Interviewer: The target is flavin reductase from Methylobacterium: MINIDAFRSCMSLMPAAVHIITTGMENDRIGVTASSVASFSDSPPSVIVSFAENSASAERLKENDSFCVNMLKAEDDGLADIFAGRTGLRGVDRFQHGSWDHLDTGCPALQNAAMSLDCELLDRQYLAGRLVLIGKIIAHRIDEACDPLVYQGRCYRRLAA

The starting minibinder is: SRKYDEFSIALEGYTEEQAEAAKKVVEKALRDAGLEFKVYVDPMELSHGAVDYYVNDVEVKKQ

Co-folded model of the target and the binder:
């Protein structure tokens, strides 16, 4: 079986879109930068996301029945760092940065995101030390001319023109 | 009005053991100050769920 260092090295090579996953409302809002987002099914239109089970973000996400997936634009690496814990800000203080509203669930939706997918929870699973959420997409917002933020080689990157 | 003061300490280059040790140092300081708190060791997983670095996430209850 592959060892942990080899696994981490392999995954660091694979390019990933950078997202902020949000839940809660008002003074209970949280958000976390994440890359483990994929489409799940057309029936219903849904996404699958996962987090380390013992993380602070997972503690809040396991209590809520909704979340929003906010895919970032290339210029938003600073916002990605804030929601990834690199600036010292946590919790609601992170939301002083970026412009946030909501779609249908009340979860924070980033106004200038490349894409926001507003989700109601279909299923919650615990597997391999992961909290896994499957979300039905009930509302969305997209910017079709987006230049997405990418993470690869442990660096923020953008797609070449 | 929020119930907690909250902040994060990024631990770039730390092993998990070092991040756990850092958590204990933070907990001791907060305990010695007579505060109520939670401290986490959170993996930041920007590479498809693989750990890139650790963060100490801290919540201190407002007295």
């Amino acid at each position: 079986m592959i060892n942990i260092d080899a696994f981490r090295s392999c995954m660091s090579l694979m390019p990933a879109a950078v997202h902020i996953i949000t839940t809660g409302m008002e003074n209970d809002r949280i958000g976390v930068t994440a890359s483990s987002v994929a489409s799940f099914s057309d029936s219903p239109p849904s996404v699958i996301v996962s987090f380390a089970e013992n993380s602070a973000s997972a503690e809040r996400l396991k209590e809520n029945d909704s979340f929003c997936v906010n895919m970032l634009k290339a210029e938003d690496d600073g916002l990605a760092d804030i929601f990834a814990g690199r600036t010292g800000l946590r919790g609601v203080d992170r939301f002083q940065h970026g412009s946030w509203d909501h779609l249908d669930t009340g979860c924070p939706a980033l106004q200038n995101a490349a894409m926001s997918l507003d989700c109601e929870l279909l299923d919650r699973q615990y597997l391999a030390g992961r909290l896994v959420l499957i979300g039905k997409i009930i509302a969305h917002r997209i910017d079709e001319a987006c230049d997405p933020l990418v993470y690869q080689g442990r660096c923020y990157r953008r797609l070449a023109a | 009005s929020r119930k907690y003061d909250e902040f994060s300490i990024a631990l770039e280059g730390y092993t998990e053991e070092q991040a756990e040790a850092a958590k204990k140092v933070v907990e001791k300081a907060l305990r010695d100050a007579g505060l109520e708190f939670k401290v986490y060791v959170d993996p930041m997983e920007l590479s498809h769920g693989a750990v890139d670095y650790y963060v100490n996430d801290v919540e201190v209850k407002k007295q």

Designer: All structures and binding outcomes here are computed predictions, not measurements.

Interviewer: What do E6W, in the binder's first strand, and S47F, in a loop, do?

Designer: Together they are predicted to be harmful. Glu6 forms a salt bridge with target Arg90, which tryptophan cannot make, and Ser47 rests against target Met11. The mutant has no reliable placement, so neither substitution can be singled out.

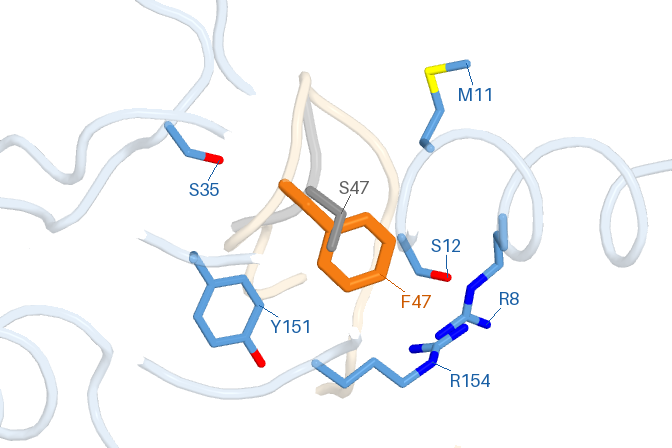
S47F near target Met11 and Arg8, with the old side chain gray, the new one orange and target residues blue. Throughout, dashed lines are the polar contacts of just the one model drawn; the text follows the consensus of the predictions, so the two can differ.

Interviewer: What about E6K, A10I and P43S in the strands, with E45M in the loop?

Designer: That mutant is less likely to bind, by the model, and its position is uncertain. It removes the charges that pair with target Arg90 and Arg130, and Lys6 may repel Arg90.

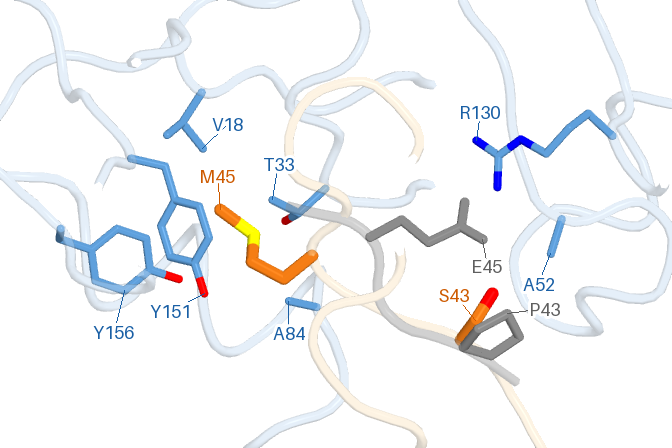
E45M and P43S, with target Ala52 and Arg130.

Interviewer: And Y53E, in the third strand?

Designer: It is computed to be strongly unfavorable. Tyr53 lies against target Arg86, hydrogen bonding to it and to the target's Ala84 backbone. Glutamate could pair with arginine but probably cannot replace the ring's packing, though the model cannot place this mutant.

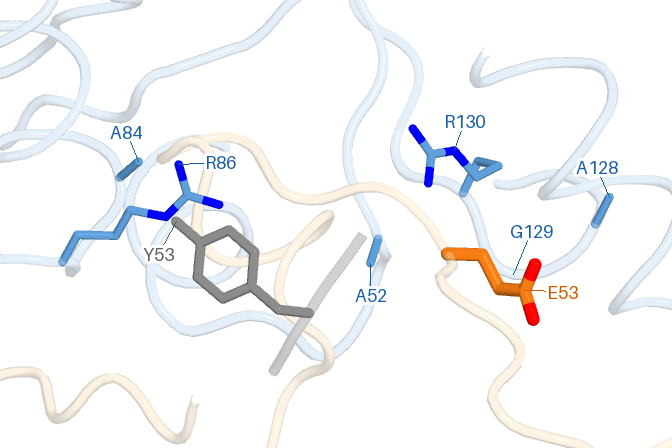
Y53E laid onto the parent's pose, near target Ala84 and Arg86.

Interviewer: How do R2M, near the N-terminus, and D42V, in the second strand, fare?

Designer: They are predicted to be harmful, leaving no dependable pose. In the parent, Arg2 pairs with target Asp93, and Asp42 hydrogen bonds to the backbone of target Ala56. Nonpolar side chains can do neither job.

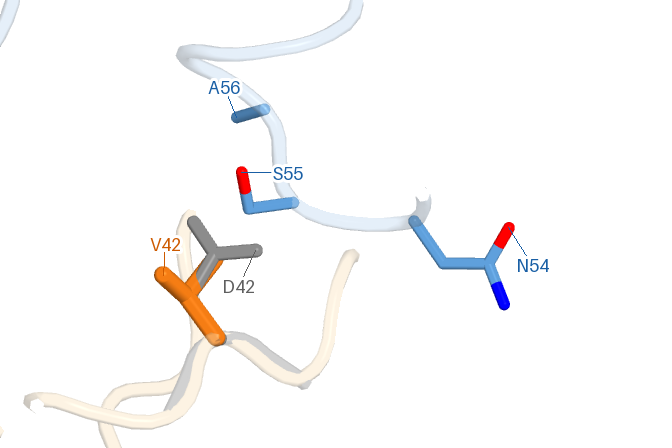
D42V laid onto the parent's pose, beside target Ser55 and Ala56.

Interviewer: What of S8T, in the first strand, with E45L?

Designer: This pair is predicted to be helpful, and the mutant becomes the parent. Thr8 keeps the backbone bond to target Gly88 and adds a hydrogen bond to target Gly85. Leu45 trades a salt bridge for packing against target Phe51, Ala52 and Arg130, suggesting that this patch accepts a hydrophobic residue.

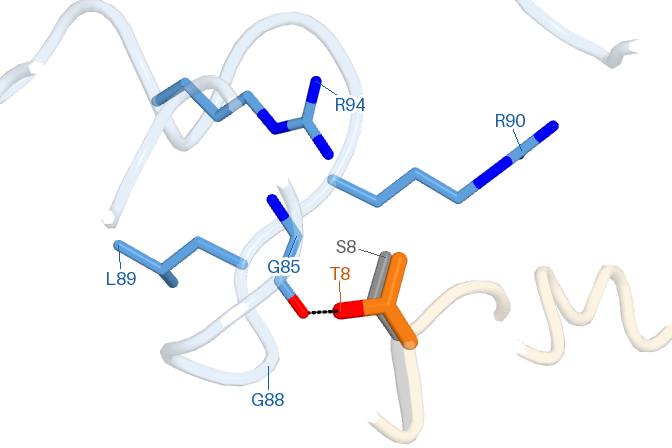
S8T, with target Gly85, Gly88 and Arg90.

Interviewer: And Y40W, in the second strand?

Designer: By the model it is more likely to bind, so it is kept. Like tyrosine, Trp40 touches target Ala56 and hydrogen bonds to target Glu59, but its larger ring also covers Ser55 and Glu59 there, which probably explains the gain. Binder Lys38 gains a salt bridge to that glutamate too.

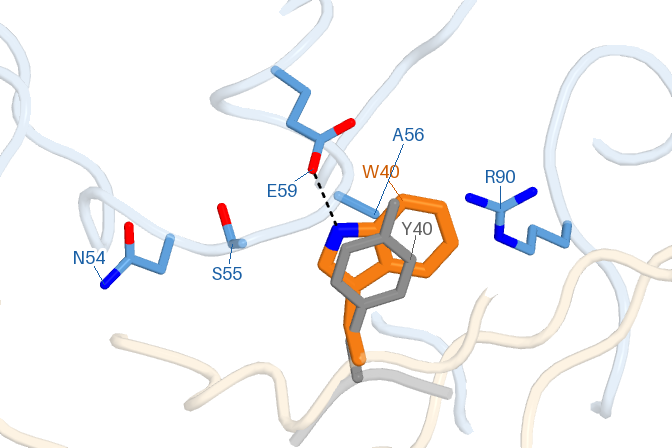
Y40W, with target Ser55, Ala56 and Glu59.

Interviewer: What about K38E and V58I in the strands, with L46M and V51I in the loop?

Designer: The set is computed to be strongly unfavorable. Glu38 may repel target Glu59, and the loop substitutions could disturb packing against target Thr33, Tyr151 and Arg8. Without a trustworthy pose, both are guesses.

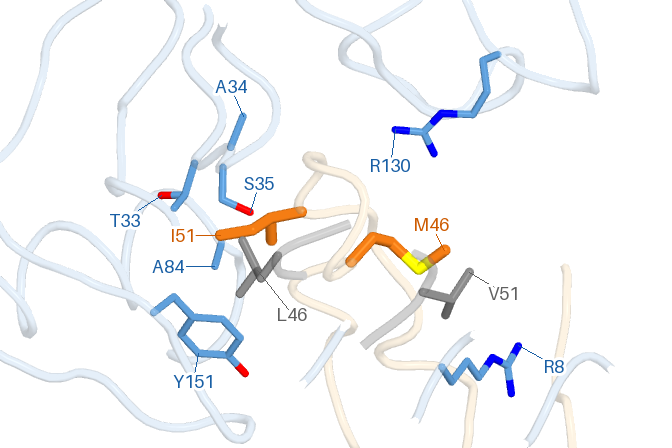
L46M and V51I, with target Arg8, Thr33 and Tyr151.

Interviewer: And T8A with Y53F?

Designer: The model finds this mutant far less likely to bind, and cannot settle its position. Both side chains lose hydroxyls, removing ways to hydrogen bond with the target stretch from Ala84 to Gly88.

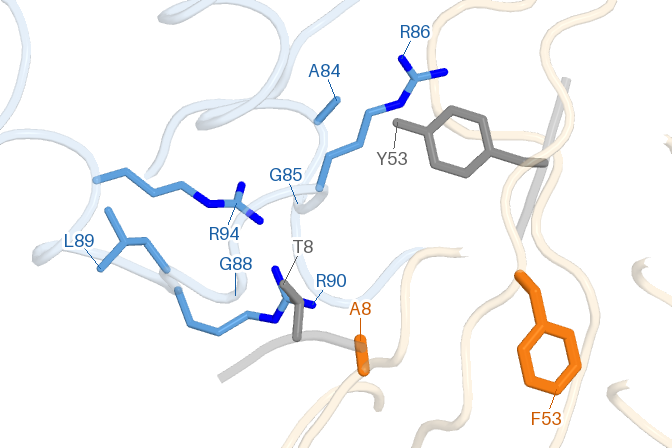
T8A and Y53F, with target Ala84, Gly85, Arg86 and Gly88.

Interviewer: How about the loop substitutions R2A and G49N?

Designer: They are computed to be favorable and carry forward. Ala2 gives up the salt bridge to target Asp93, which seems dispensable. Asn49 keeps the backbone bond to target Arg130, and its amide plausibly helps by hydrogen bonding to target Ser50.

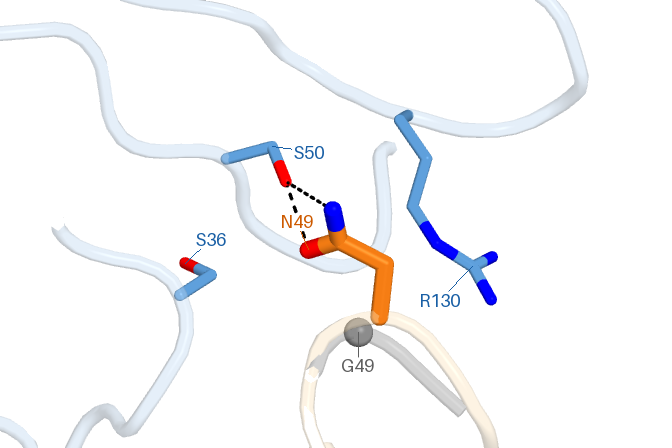
G49N, with target Ser36, Ser50 and Arg130.

Interviewer: What happens with E20K, in the helix, plus Y53F?

Designer: That is predicted to be very harmful. Binder position 20 has no lasting target contact either way. Phe53 still lies against target Arg86 but loses tyrosine's hydrogen bonds, and binder Trp40 loses its hold on target Glu59. Either substitution could be responsible.

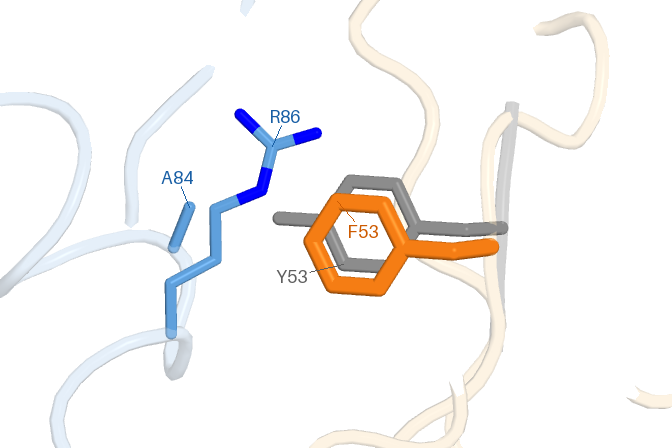
Y53F, with target Ala84 and Arg86.

Interviewer: And E36K alone, in a loop?

Designer: It is far less likely to bind, by the model, which finds no reliable pose. Glu36 makes no stable contact with the target, so the contacts do not explain this.

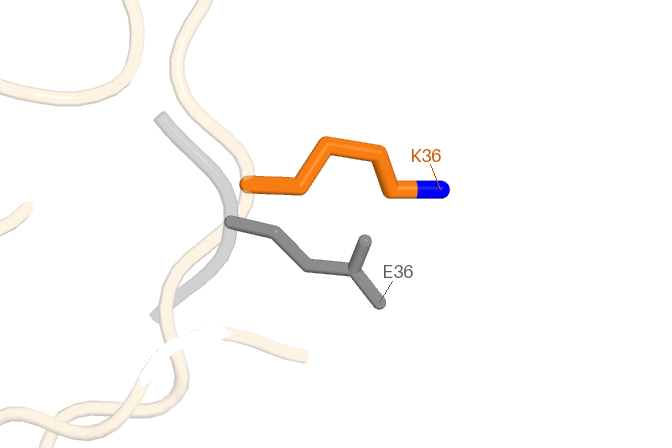
E36K laid onto the parent's pose, with no target residue close enough to draw.

Interviewer: What about D42S, Y53F and N56L in the strands, with H48G in the loop?

Designer: The combination is predicted to be helpful and gives the new parent. Ser42 keeps aspartate's contacts with target Ser55 and Ala56, Phe53 retains only its packing, and Leu56 stays off the target. Gly48 surrenders histidine's contacts with target Met11 and Met14 through Ala16, while binder Leu46 now reaches target Ala84. Glycine may let the loop settle better, but no substitution can take the credit alone.

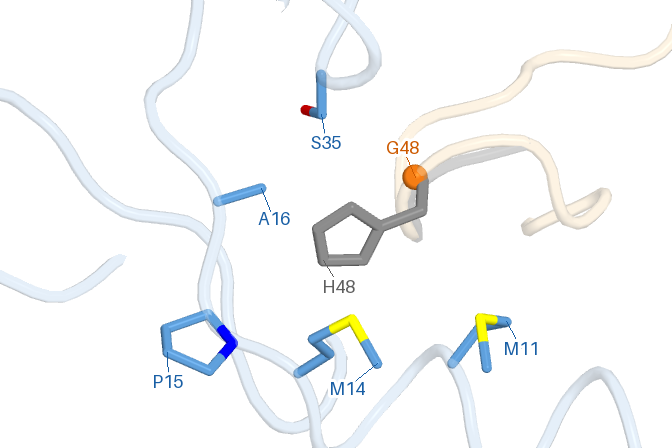
H48G, with target Met11, Met14, Pro15 and Ala16.

Interviewer: And L45F, in that loop?

Designer: It is computed to be strongly unfavorable. Phe45 stays against target Arg130 but exchanges target Phe51 for Ala52, and binder Lys38, Trp40 and Ser42 all lose contacts. The ring may be too bulky, shifting the neighboring strand.

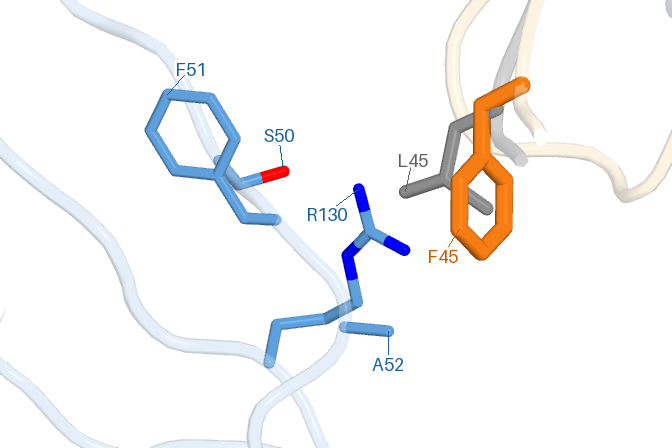
L45F, with target Phe51, Ala52 and Arg130.

Interviewer: How do T8S, E36K, W40Y and N49G do together?

Designer: They are predicted to be harmful. Tyr40 and Lys38 of the binder lose target Glu59, and Gly49 has no side chain to bond with target Ser50. Those losses may matter most, since Ser8 keeps bonds to target Gly85 and Gly88, and Lys36 remains off the interface.

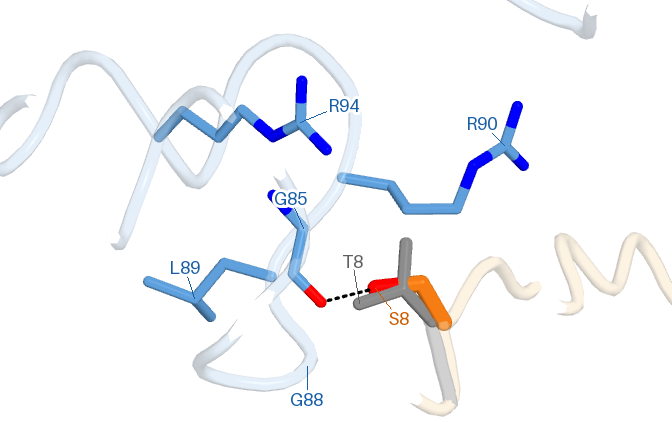
T8S, with target Gly85, Gly88 and Arg90.

Interviewer: What about V41P, in the second strand, with L46M?

Designer: Binding is less likely, by the model. Val41 only grazes target Asn54, but proline lacks a backbone NH and may distort the strand. Met46 swaps contact with target Ala84 for Tyr156, and binder Tyr54 loses its hydrogen bond to target Arg8.

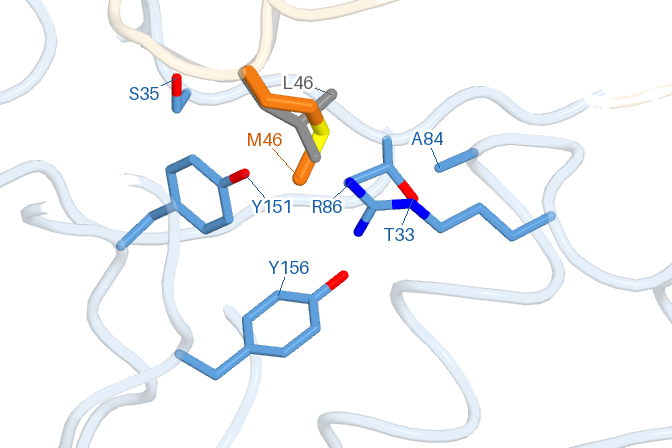
L46M, with target Thr33, Ala84, Tyr151 and Tyr156.

Interviewer: And T8H with D57Q, in the third strand?

Designer: The pair is predicted to be very harmful. His8 reaches target Arg94 but loses the backbone bond to target Gly88. Neutral Gln57 loses the salt bridge to target Arg90, as does binder Glu6, and a new one from binder Asp5 apparently cannot compensate.

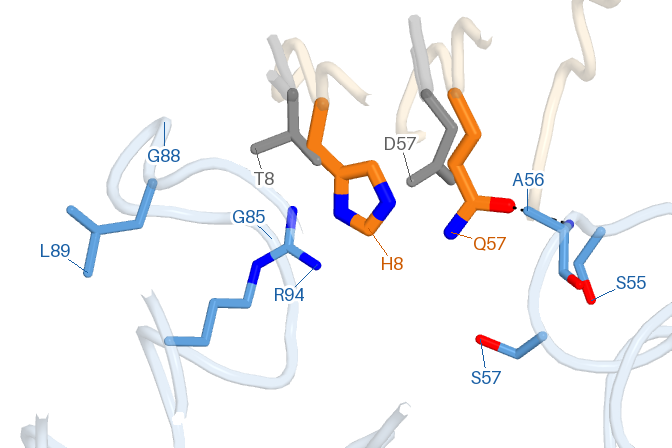
T8H and D57Q, with target Ala56, Gly88 and Arg94.

Interviewer: What does T8A do alone?

Designer: It is predicted to be harmless, about level with the parent, which stays. Ala8 loses the hydrogen bond to target Gly85 but keeps the backbone pairing with target Gly88. That suggests the pairing matters more than the hydroxyl.

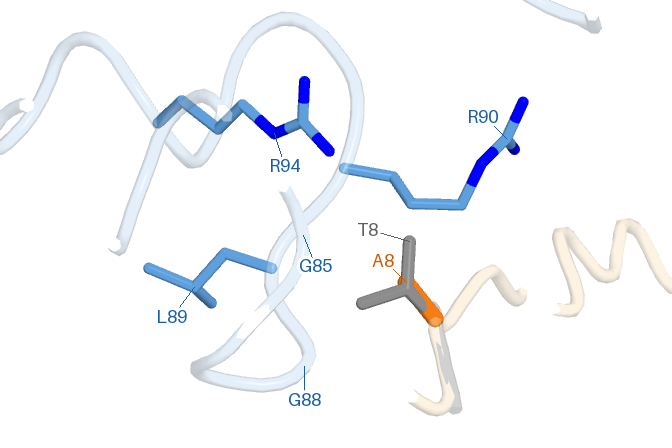
T8A, with target Gly85, Gly88 and Arg90.

Interviewer: Which design is best overall?

Designer: The one carrying R2A, S8T, Y40W, D42S, E45L, H48G, G49N, Y53F and N56L. By the model, it is far more likely to bind than the start, with a confidently predicted interface: SAKYDEFTIALEGYTEEQAEAAKKVVEKALRDAGLEFKVWVSPMLLSGNAVDFYVLDVEVKKQ

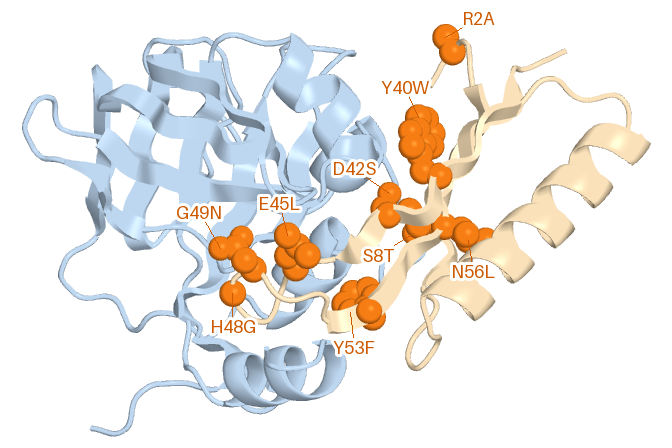
The final complex, with the target pale blue, the binder pale orange and side chains that differ from the start as orange spheres.

Interviewer: What does this target want from a binder?

Designer: The predictions favor acids facing its arginines: binder Glu6, Asp57 and Glu59 around target Arg90, and binder Glu12 and Asp52 at target Arg86. They favor a small residue at binder position 8, pairing its backbone with target Gly88, and Trp40 and Lys38 against target Glu59.

In the binder's loop, they favor leucine at 45 against target Phe51, leucine at 46 against target Tyr151, and asparagine at 49 toward target Ser50. Binder position 53 appears to need an aromatic ring against target Arg86, though phenylalanine does well in only one combination.

They disfavor phenylalanine at binder position 45, glutamate at 53 and, for unclear reasons, lysine at 36. Less certainly, since these come with other substitutions, they disfavor histidine at 8, proline at 41, charge reversal at 38 and removing the acids around target Arg90.